# How a helix and a strand meet an exposed β-sheet

The surface covered here is a sheet edge with two characters. Its middle is greasy and its rim is charged, with acidic side chains on one side and an arginine on the other. It belongs to a Tat pathway signal sequence domain protein from Pararhodobacter, and the binder is a small single-chain protein of 88 residues. Every structure and every binding effect described below is computed, not measured at the bench.

Target sequence: MTLLSRCLTLALILAASPATAGPIRLELNALQPQDDACQIVFVAQNDSGADLDRLVLEAVLFDTAGQVAALTLFDLQNLPAARMRVRSFRMAGLACDRIARLLVNGIDSCAPEGPACAAPLALETRVPVEMLQ

Starting binder sequence: MARRRRRRRSSRRARRRARRRLRRILRLLKRLARLLSSPDEAVKAFVHDPYVDDFEEEFEKIAEKKGFELEFEEYGPDEYVLKLRRAQ

Modelled complex:
Amino acid sequence: MTLLSRCLTLALILAASPATAGPIRLELNALQPQDDACQIVFVAQNDSGADLDRLVLEAVLFDTAGQVAALTLFDLQNLPAARMRVRSFRMAGLACDRIARLLVNGIDSCAPEGPACAAPLALETRVPVEMLQ
Amino acid sequence: MARRRRRRRSSRRARRRARRRLRRILRLLKRLARLLSSPDEAVKAFVHDPYVDDFEEEFEKIAEKKGFELEFEEYGPDEYVLKLRRAQ
Repeated sequence: MTLLSRCLTLALILAASPATAGPIRLELNALQPQDDACQIVFVAQNDSGADLDRLVLEAVLFDTAGQVAALTLFDLQNLPAARMRVRSFRMAGLACDRIARLLVNGIDSCAPEGPACAAPLALETRVPVEMLQ
Repeated sequence: MARRRRRRRSSRRARRRARRRLRRILRLLKRLARLLSSPDEAVKAFVHDPYVDDFEEEFEKIAEKKGFELEFEEYGPDEYVLKLRRAQ
């Protein structure tokens, strides 16, 4: 009698599994040389389950000597839930081969406020540039 | 070129947003510039915003008051590089 009651209770708990929000994924996909500039190409995928109206990242670029080369804001714009977006940014006067590391130093703005904005990014890279946060 | 064609009533919010962004960028540039060991080194910030030109003189003066030199370089209608270094 008591064992059957416990099994039923466990089944109900398992059926009520909480929804889990995934991360916002940010992949450094390419660096495209353009004269004396570098086009940085990101692929962003919002796996959080909620639309983002705005995401702006504060980033610091480090050169191959390990020194701070530049600061920038990456305005990723809106990121609809479960969608992939390509966002590119031109760094005038900075050659691609001088970029060694990219630090996401902070979030300049993220809207609407919520778990998606509070969570760390899932950072990825396809190029020989280390991504940090 | 024809910067005045961009002045509409609807742009007031966008101009305020750009000004706040520049204020934040200058604050961060000053912090980074203090970490550099050489007074001749500039810290650069990339800003992609159509309204930066409206605020260049204001922010150059703010930087001077804090002991810095701020230079704006325009690479396109919405593309600016800010260079900050300590004043000599």

On the target, A70, L71, T72 and L73 form the central strand, with M91 and A92 beside it. E58, D75 and D108 supply negative charge, and R90 supplies positive charge. The binder lays a basic helix over L71 and L73, and its first strand pairs with the target's backbone at L71. Its later strands reach A92 and R90. Each design below is compared with the parent sequence, meaning the best-ranked binder up to that point.

## The greasy seam and its charged rim

The first design combines three swaps in the binder: I25F, L32Y and F46I. In the starting binder, helix residue I25 packs against target L73, and L32, further along the helix, packs against L71. F46, on the first strand, covers A70, T72, M91, A92 and L94, while its backbone bonds to L71 and T72. Checked in silico, the trio looks like a binder upgrade. F25 now reaches T72 as well as L73, and Y32 touches V60 as well as L71. I46 keeps the backbone bonds but covers only A70 and M91. Elsewhere, binder Y75 gains contact with G93, and V81 with A92. The broader aromatic contacts from the helix may help, but the swaps arrive together and none can be credited alone. All three carry forward.

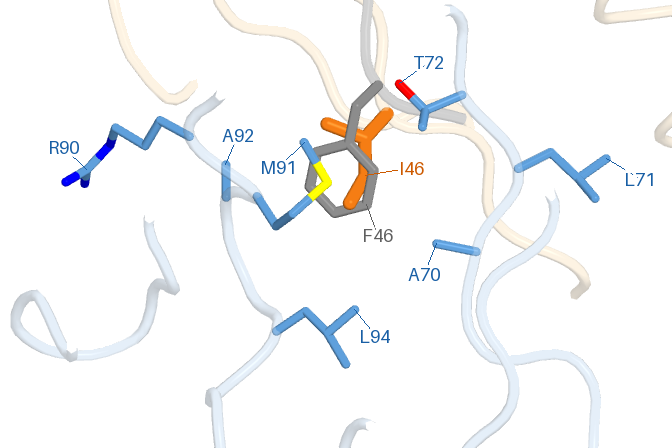
F46I in close-up, with the old side chain gray, the new one orange and target residues blue, including A70, L71, T72 and M91. Dashes in these pictures mark polar contacts in a single prediction; only those that persist from model to model count as bonds in the text.

The next design carries R24H. On the binder's helix, R24 forms a salt bridge with target D108. R24H has no effect on predicted binding, so arginine stays in the parent sequence. H24 hydrogen-bonds to E58 instead, while Y32 loses its contact with V60. One polar link to an acidic residue seems to stand in for another.

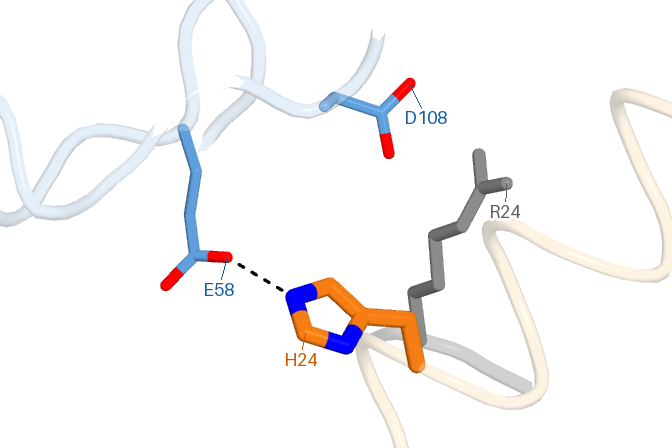
R24H in close-up beside target residues E58 and D108.

Another design joins R24Y, I46K and E79D. The parent's R24 bridges to D108, I46 packs on A70 and M91 with its backbone bonded to L71 and T72, and E79 packs on R90 and forms a salt bridge with it. In comparison to the parent sequence, the binder carrying all three shows a large predicted loss of affinity for the target. The model settles on no reliable placement, so no new contacts can be read. A lysine facing A70 and M91 would put charge against a nonpolar patch, a plausible problem, but the share of each swap is unknown. The parent sequence stands.

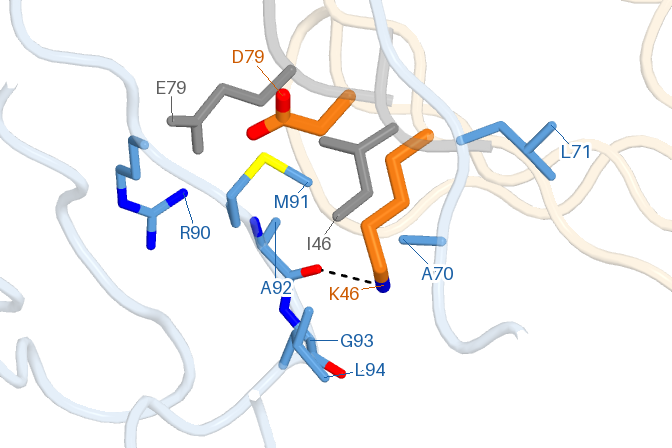
I46K and E79D in close-up, with target residues including A70, M91 and R90.

## The strand that pairs with L71

I46L tests a close relative at the same strand position, where I46 packs on target A70 and M91 and its backbone bonds to L71 and T72. I46L vs. the parent sequence: predicted weaker. L46 keeps every one of those contacts, so they do not explain the drop. The two side chains differ only in where they branch, and that may matter here. Isoleucine remains.

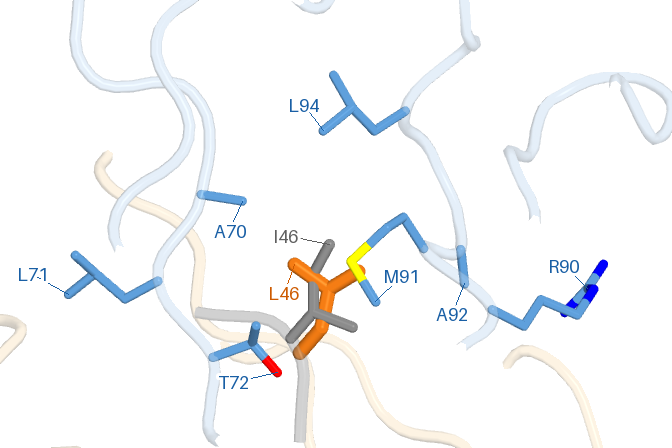
I46L in close-up, with target residues including A70, L71, T72 and M91.

L29N moves back to the helix, where L29 packs on target L71. Checked in silico, L29N looks like a severe binder downgrade. The predicted complex loses its dependable pose, leaving no contacts to compare. Asparagine is polar, and it probably makes a poor partner for a leucine that wants a greasy neighbor. L29 is kept.

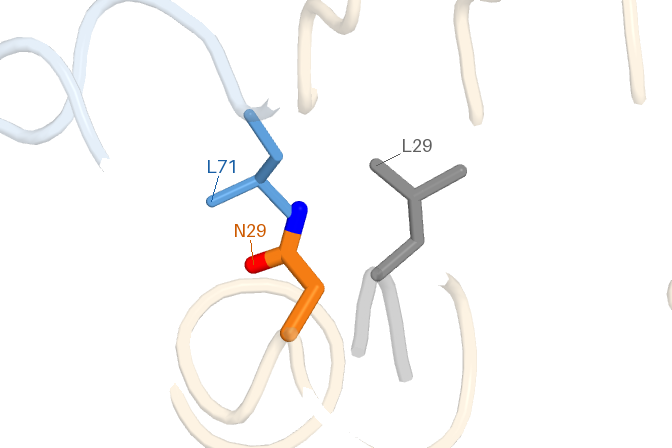
L29N in close-up, the variant laid onto the earlier design's pose, with target residue L71.

I46Y returns to the strand position that covers A70 and M91, this time with a large aromatic side chain. I46Y weakens predicted binding. Y46 still packs on A70 and M91, adds A92, keeps the backbone bonds to L71 and T72, and gains a side-chain hydrogen bond to the backbone of A92. Its neighbors pay for this: H48 loses its bond to the backbone of R90, Y75 loses G93, and E79 no longer packs on R90. The extra bulk may push these residues out of place. The parent sequence again keeps I46.

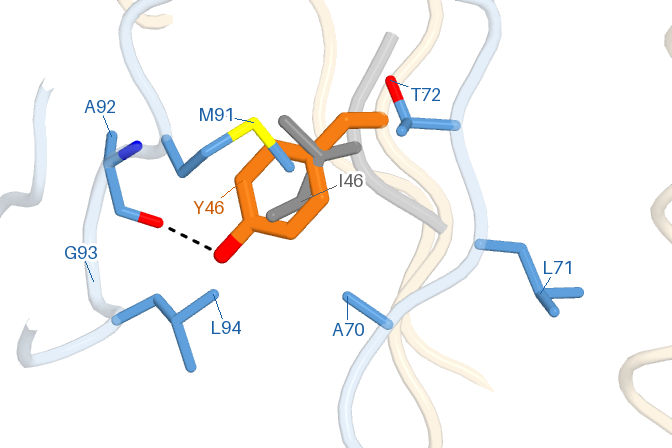
I46Y in close-up, with target residues including A70, M91, A92 and G93.

## The outer strand and the far end of the helix

V81L concerns the binder's third strand, where V81 packs on target A92. In comparison to the parent sequence, the binder carrying V81L shows a predicted loss of affinity for the target. L81 only grazes A92, and Y75 loses G93, although K44 gains contact with A70. The longer side chain perhaps fits less neatly against the small alanine. Valine stays.

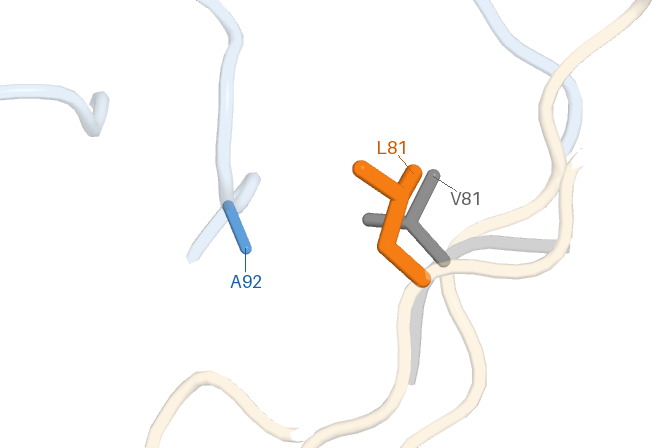
V81L in close-up beside target residue A92.

Y32K changes the helix residue that packs on V60 and L71. Y32K vs. the parent sequence: predicted weaker. K32 finds no lasting contact on the target, though L28 now packs on L71. Lysine carries a charge and has no ring, so it is likely a poor match for this nonpolar pair. Y32 is retained.

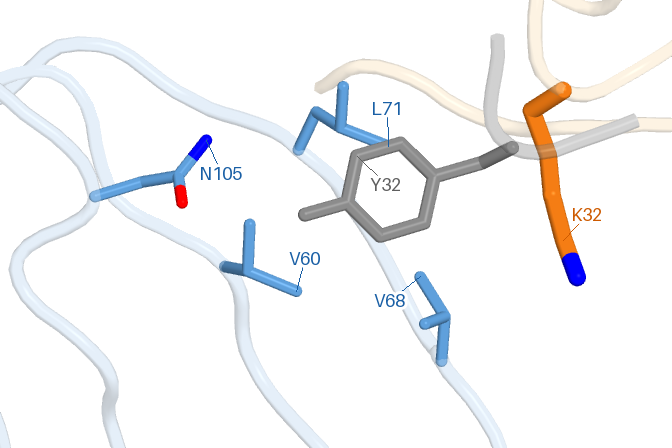
Y32K in close-up, with target residues V60, V68, L71 and N105.

One design gathers R21E, Y32H and E41Q. On the helix, R21 forms a salt bridge with target D75 while sitting near the like-charged R54, and Y32 packs on V60 and L71. E41, in a loop, just brushes Q67. Checked in silico, the combination looks like a marked binder downgrade. E21 now sits close to D75, acid beside acid. H32 keeps L71 but not V60, Q41 has no stable partner, and Y75 loses G93. Repulsion at D75 is a likely contributor, though the swaps cannot be separated. None is adopted.

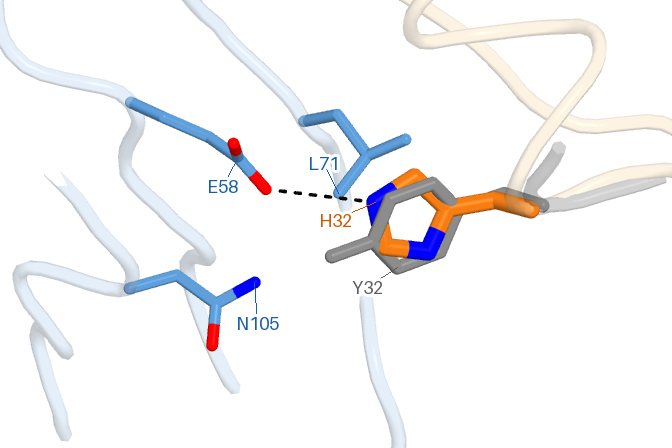
Y32H in close-up, the old binder laid onto the new pose, with target residues E58, L71 and N105.

A further set is R24Q, E41S and E79R. In the parent sequence R24 bridges to D108, E41 has its faint contact with Q67, and E79 both packs on R90 and pairs with its charge. Together, R24Q, E41S and E79R strongly weaken predicted binding. No trustworthy pose emerges. An arginine at 79 would face target R90 with the same charge, which plausibly hurts, but the blame cannot be divided. The parent sequence is unchanged.

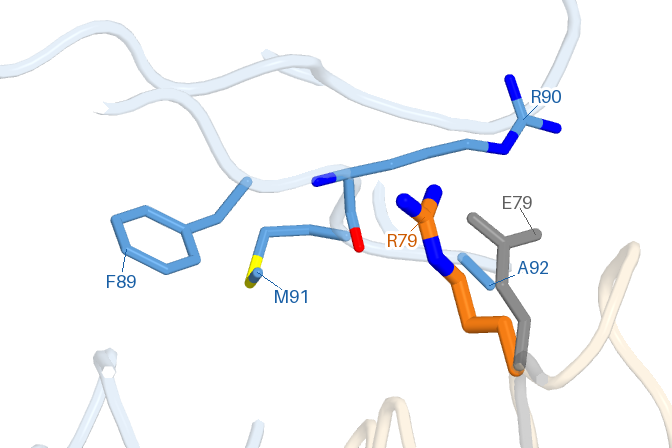
E79R in close-up, the variant laid onto the earlier design's pose, with target residues F89, R90, M91 and A92.

## Around the strand pairing

K44P alters a first-strand residue whose backbone bonds to the backbone of target L71. In comparison to the parent sequence, the binder carrying K44P shows a predicted loss of affinity for the target. P44 packs on A69 and the backbone link to L71 survives in the model, while Y32 loses V60. These contacts do not clearly account for the result. Proline is rigid and often sits poorly in strands, which may play a part. Lysine stays.

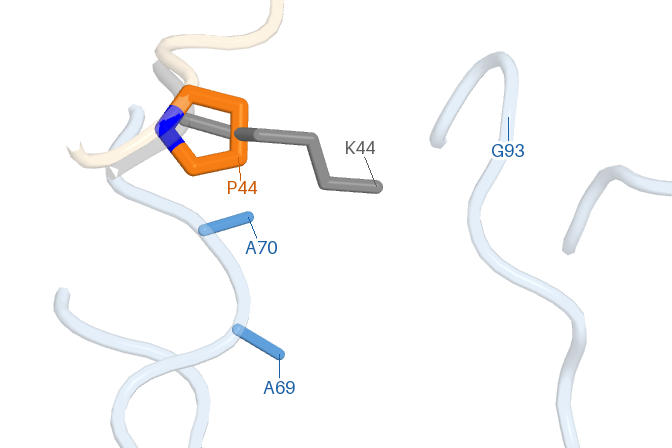
K44P in close-up, with target residues A69, A70 and G93.

The next design brings L28I, L29K and H48Q together. On the helix, L28 packs on target E58 and L29 on L71. On the strand, the side chain of H48 hydrogen-bonds to the backbone of R90. L28I, L29K and H48Q vs. the parent sequence: predicted much weaker. The model gives no dependable pose. K29 would set a charge against nonpolar L71, a reasonable suspect, yet the other two swaps may also contribute. All three are left behind.

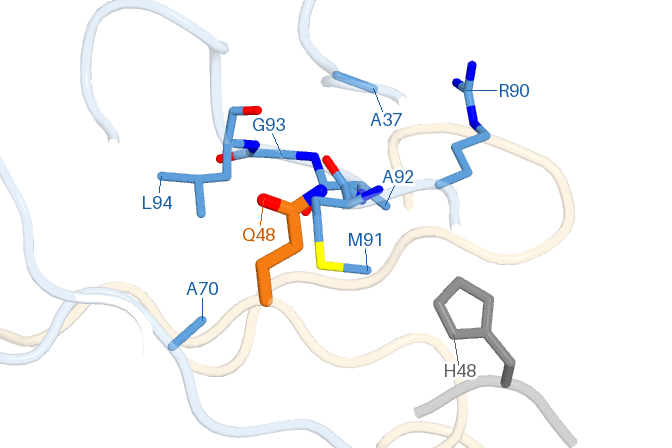
H48Q in close-up, the variant laid onto the earlier design's pose, with target residues including R90, M91 and A92.

V81Y places a large aromatic side chain where V81 packs on A92. Checked in silico, V81Y looks like a severe binder downgrade. Y81 still packs on A92 and even adds a hydrogen bond to its backbone, while Y75 loses G93. The contacts alone do not explain so large a drop. Size is a possible cause, since leucine here is also predicted to be weaker. V81 stays.

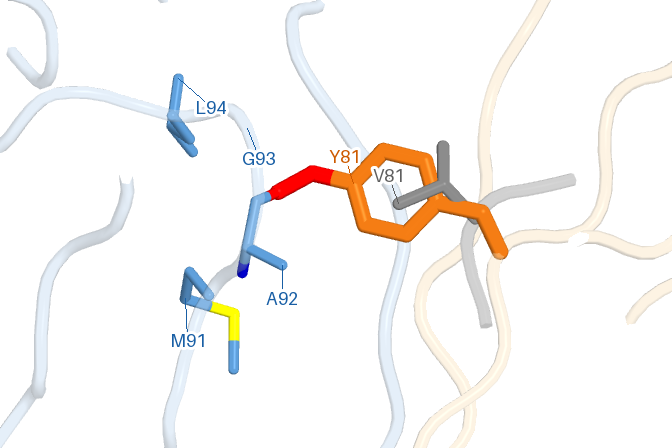
V81Y in close-up, with target residues M91, A92, G93 and L94.

I46D puts an acid where I46 packs on A70 and M91 and its backbone bonds to L71 and T72. I46D greatly weakens predicted binding. D46 makes only fleeting contact with T72 and L73, the backbone bonds disappear, and Y75 loses G93. A negative charge is probably unwelcome on this nonpolar patch. Isoleucine holds its place.

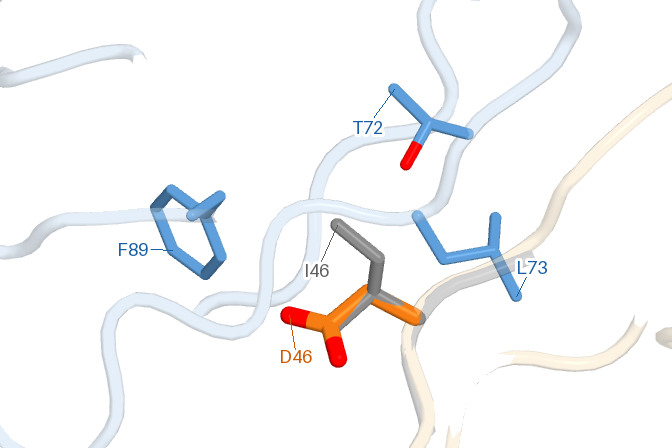
I46D in close-up, the old binder laid onto the new pose, with target residues T72, L73 and F89.

## Where helix and strand converge on L71

A45G trims a first-strand residue that packs on target L71. In comparison to the parent sequence, the binder carrying A45G shows a predicted gain in affinity for the target. G45 itself has little contact with L71. Around it, L28 now packs on L71, K44 on A70 and R21 on D108, while Y32 loses V60 and Y75 loses G93. The smaller residue may give its neighbors room to settle. G45 joins the parent sequence.

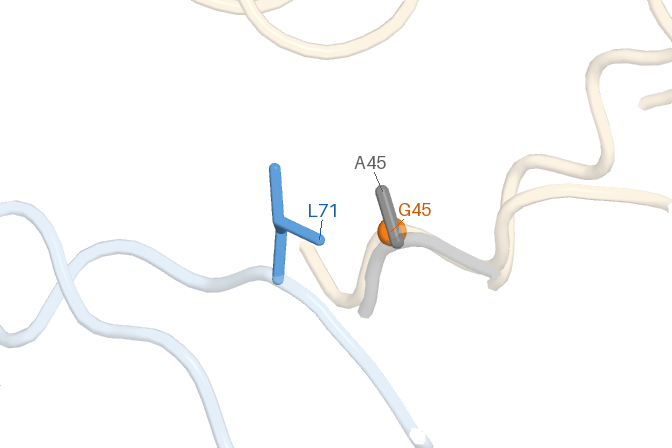
A45G in close-up beside target residue L71.

L28F, made on the parent that now carries G45, enlarges a helix residue that packs on E58 and L71. L28F vs. the parent sequence: predicted stronger. F28 touches E58, A59, V60, L71 and N105. R31 gains a salt bridge with E58, V43 packs on L71, and the side chain of K44 bonds to the backbone of A92. In exchange, R21 no longer packs on D108, nor V81 on A92. The large, nonpolar ring likely helps by covering more of the surface. F28 is carried forward.

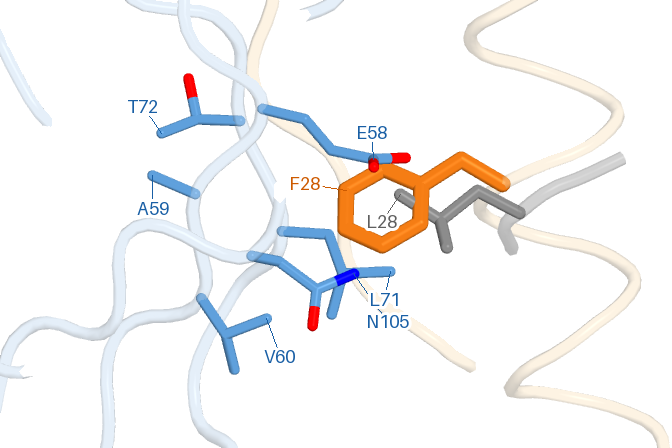
L28F in close-up, with target residues including E58, A59, V60, L71 and N105.

The best design overall therefore carries I25F, L28F, L32Y, A45G and F46I, and it is predicted to bind far better than the starting binder.

Final binder sequence: MARRRRRRRSSRRARRRARRRLRRFLRFLKRYARLLSSPDEAVKGIVHDPYVDDFEEEFEKIAEKKGFELEFEEYGPDEYVLKLRRAQ

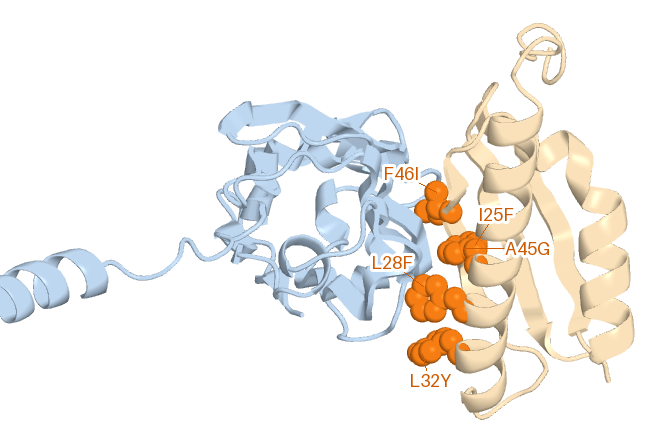
The whole final complex, with the target pale blue, the binder pale orange and the side chains that differ from the start shown as orange spheres.

## What this target wants from a binder

The predictions favor a nonpolar helix face over L71. Leucine suits position 29, where asparagine alone is costly. Phenylalanine beats leucine at 28. Tyrosine at 32 outperforms lysine, while its advantage over the original leucine, like that of phenylalanine at 25, is seen only in a combined design.

On the first strand, the predictions favor isoleucine at 46: leucine, tyrosine and aspartate are each weaker alone. Glycine is preferred to alanine at 45, and lysine to proline at 44. On the outer strand, valine at 81 is better than leucine or tyrosine, so added bulk there is best avoided.

Around the rim, charge should complement the target. Arginine at 21 faces D75 and D108, and glutamate at 79 faces R90. Reversing either charge appears only in combined designs that fare much worse, so the warning is reasonable but unproven. Position 24 accepts arginine or histidine about equally. Histidine at 48 reaches the backbone of R90, but its importance is never isolated. Above all, the predictions advise against placing charged or polar side chains on the nonpolar patch around L71, A70 and M91.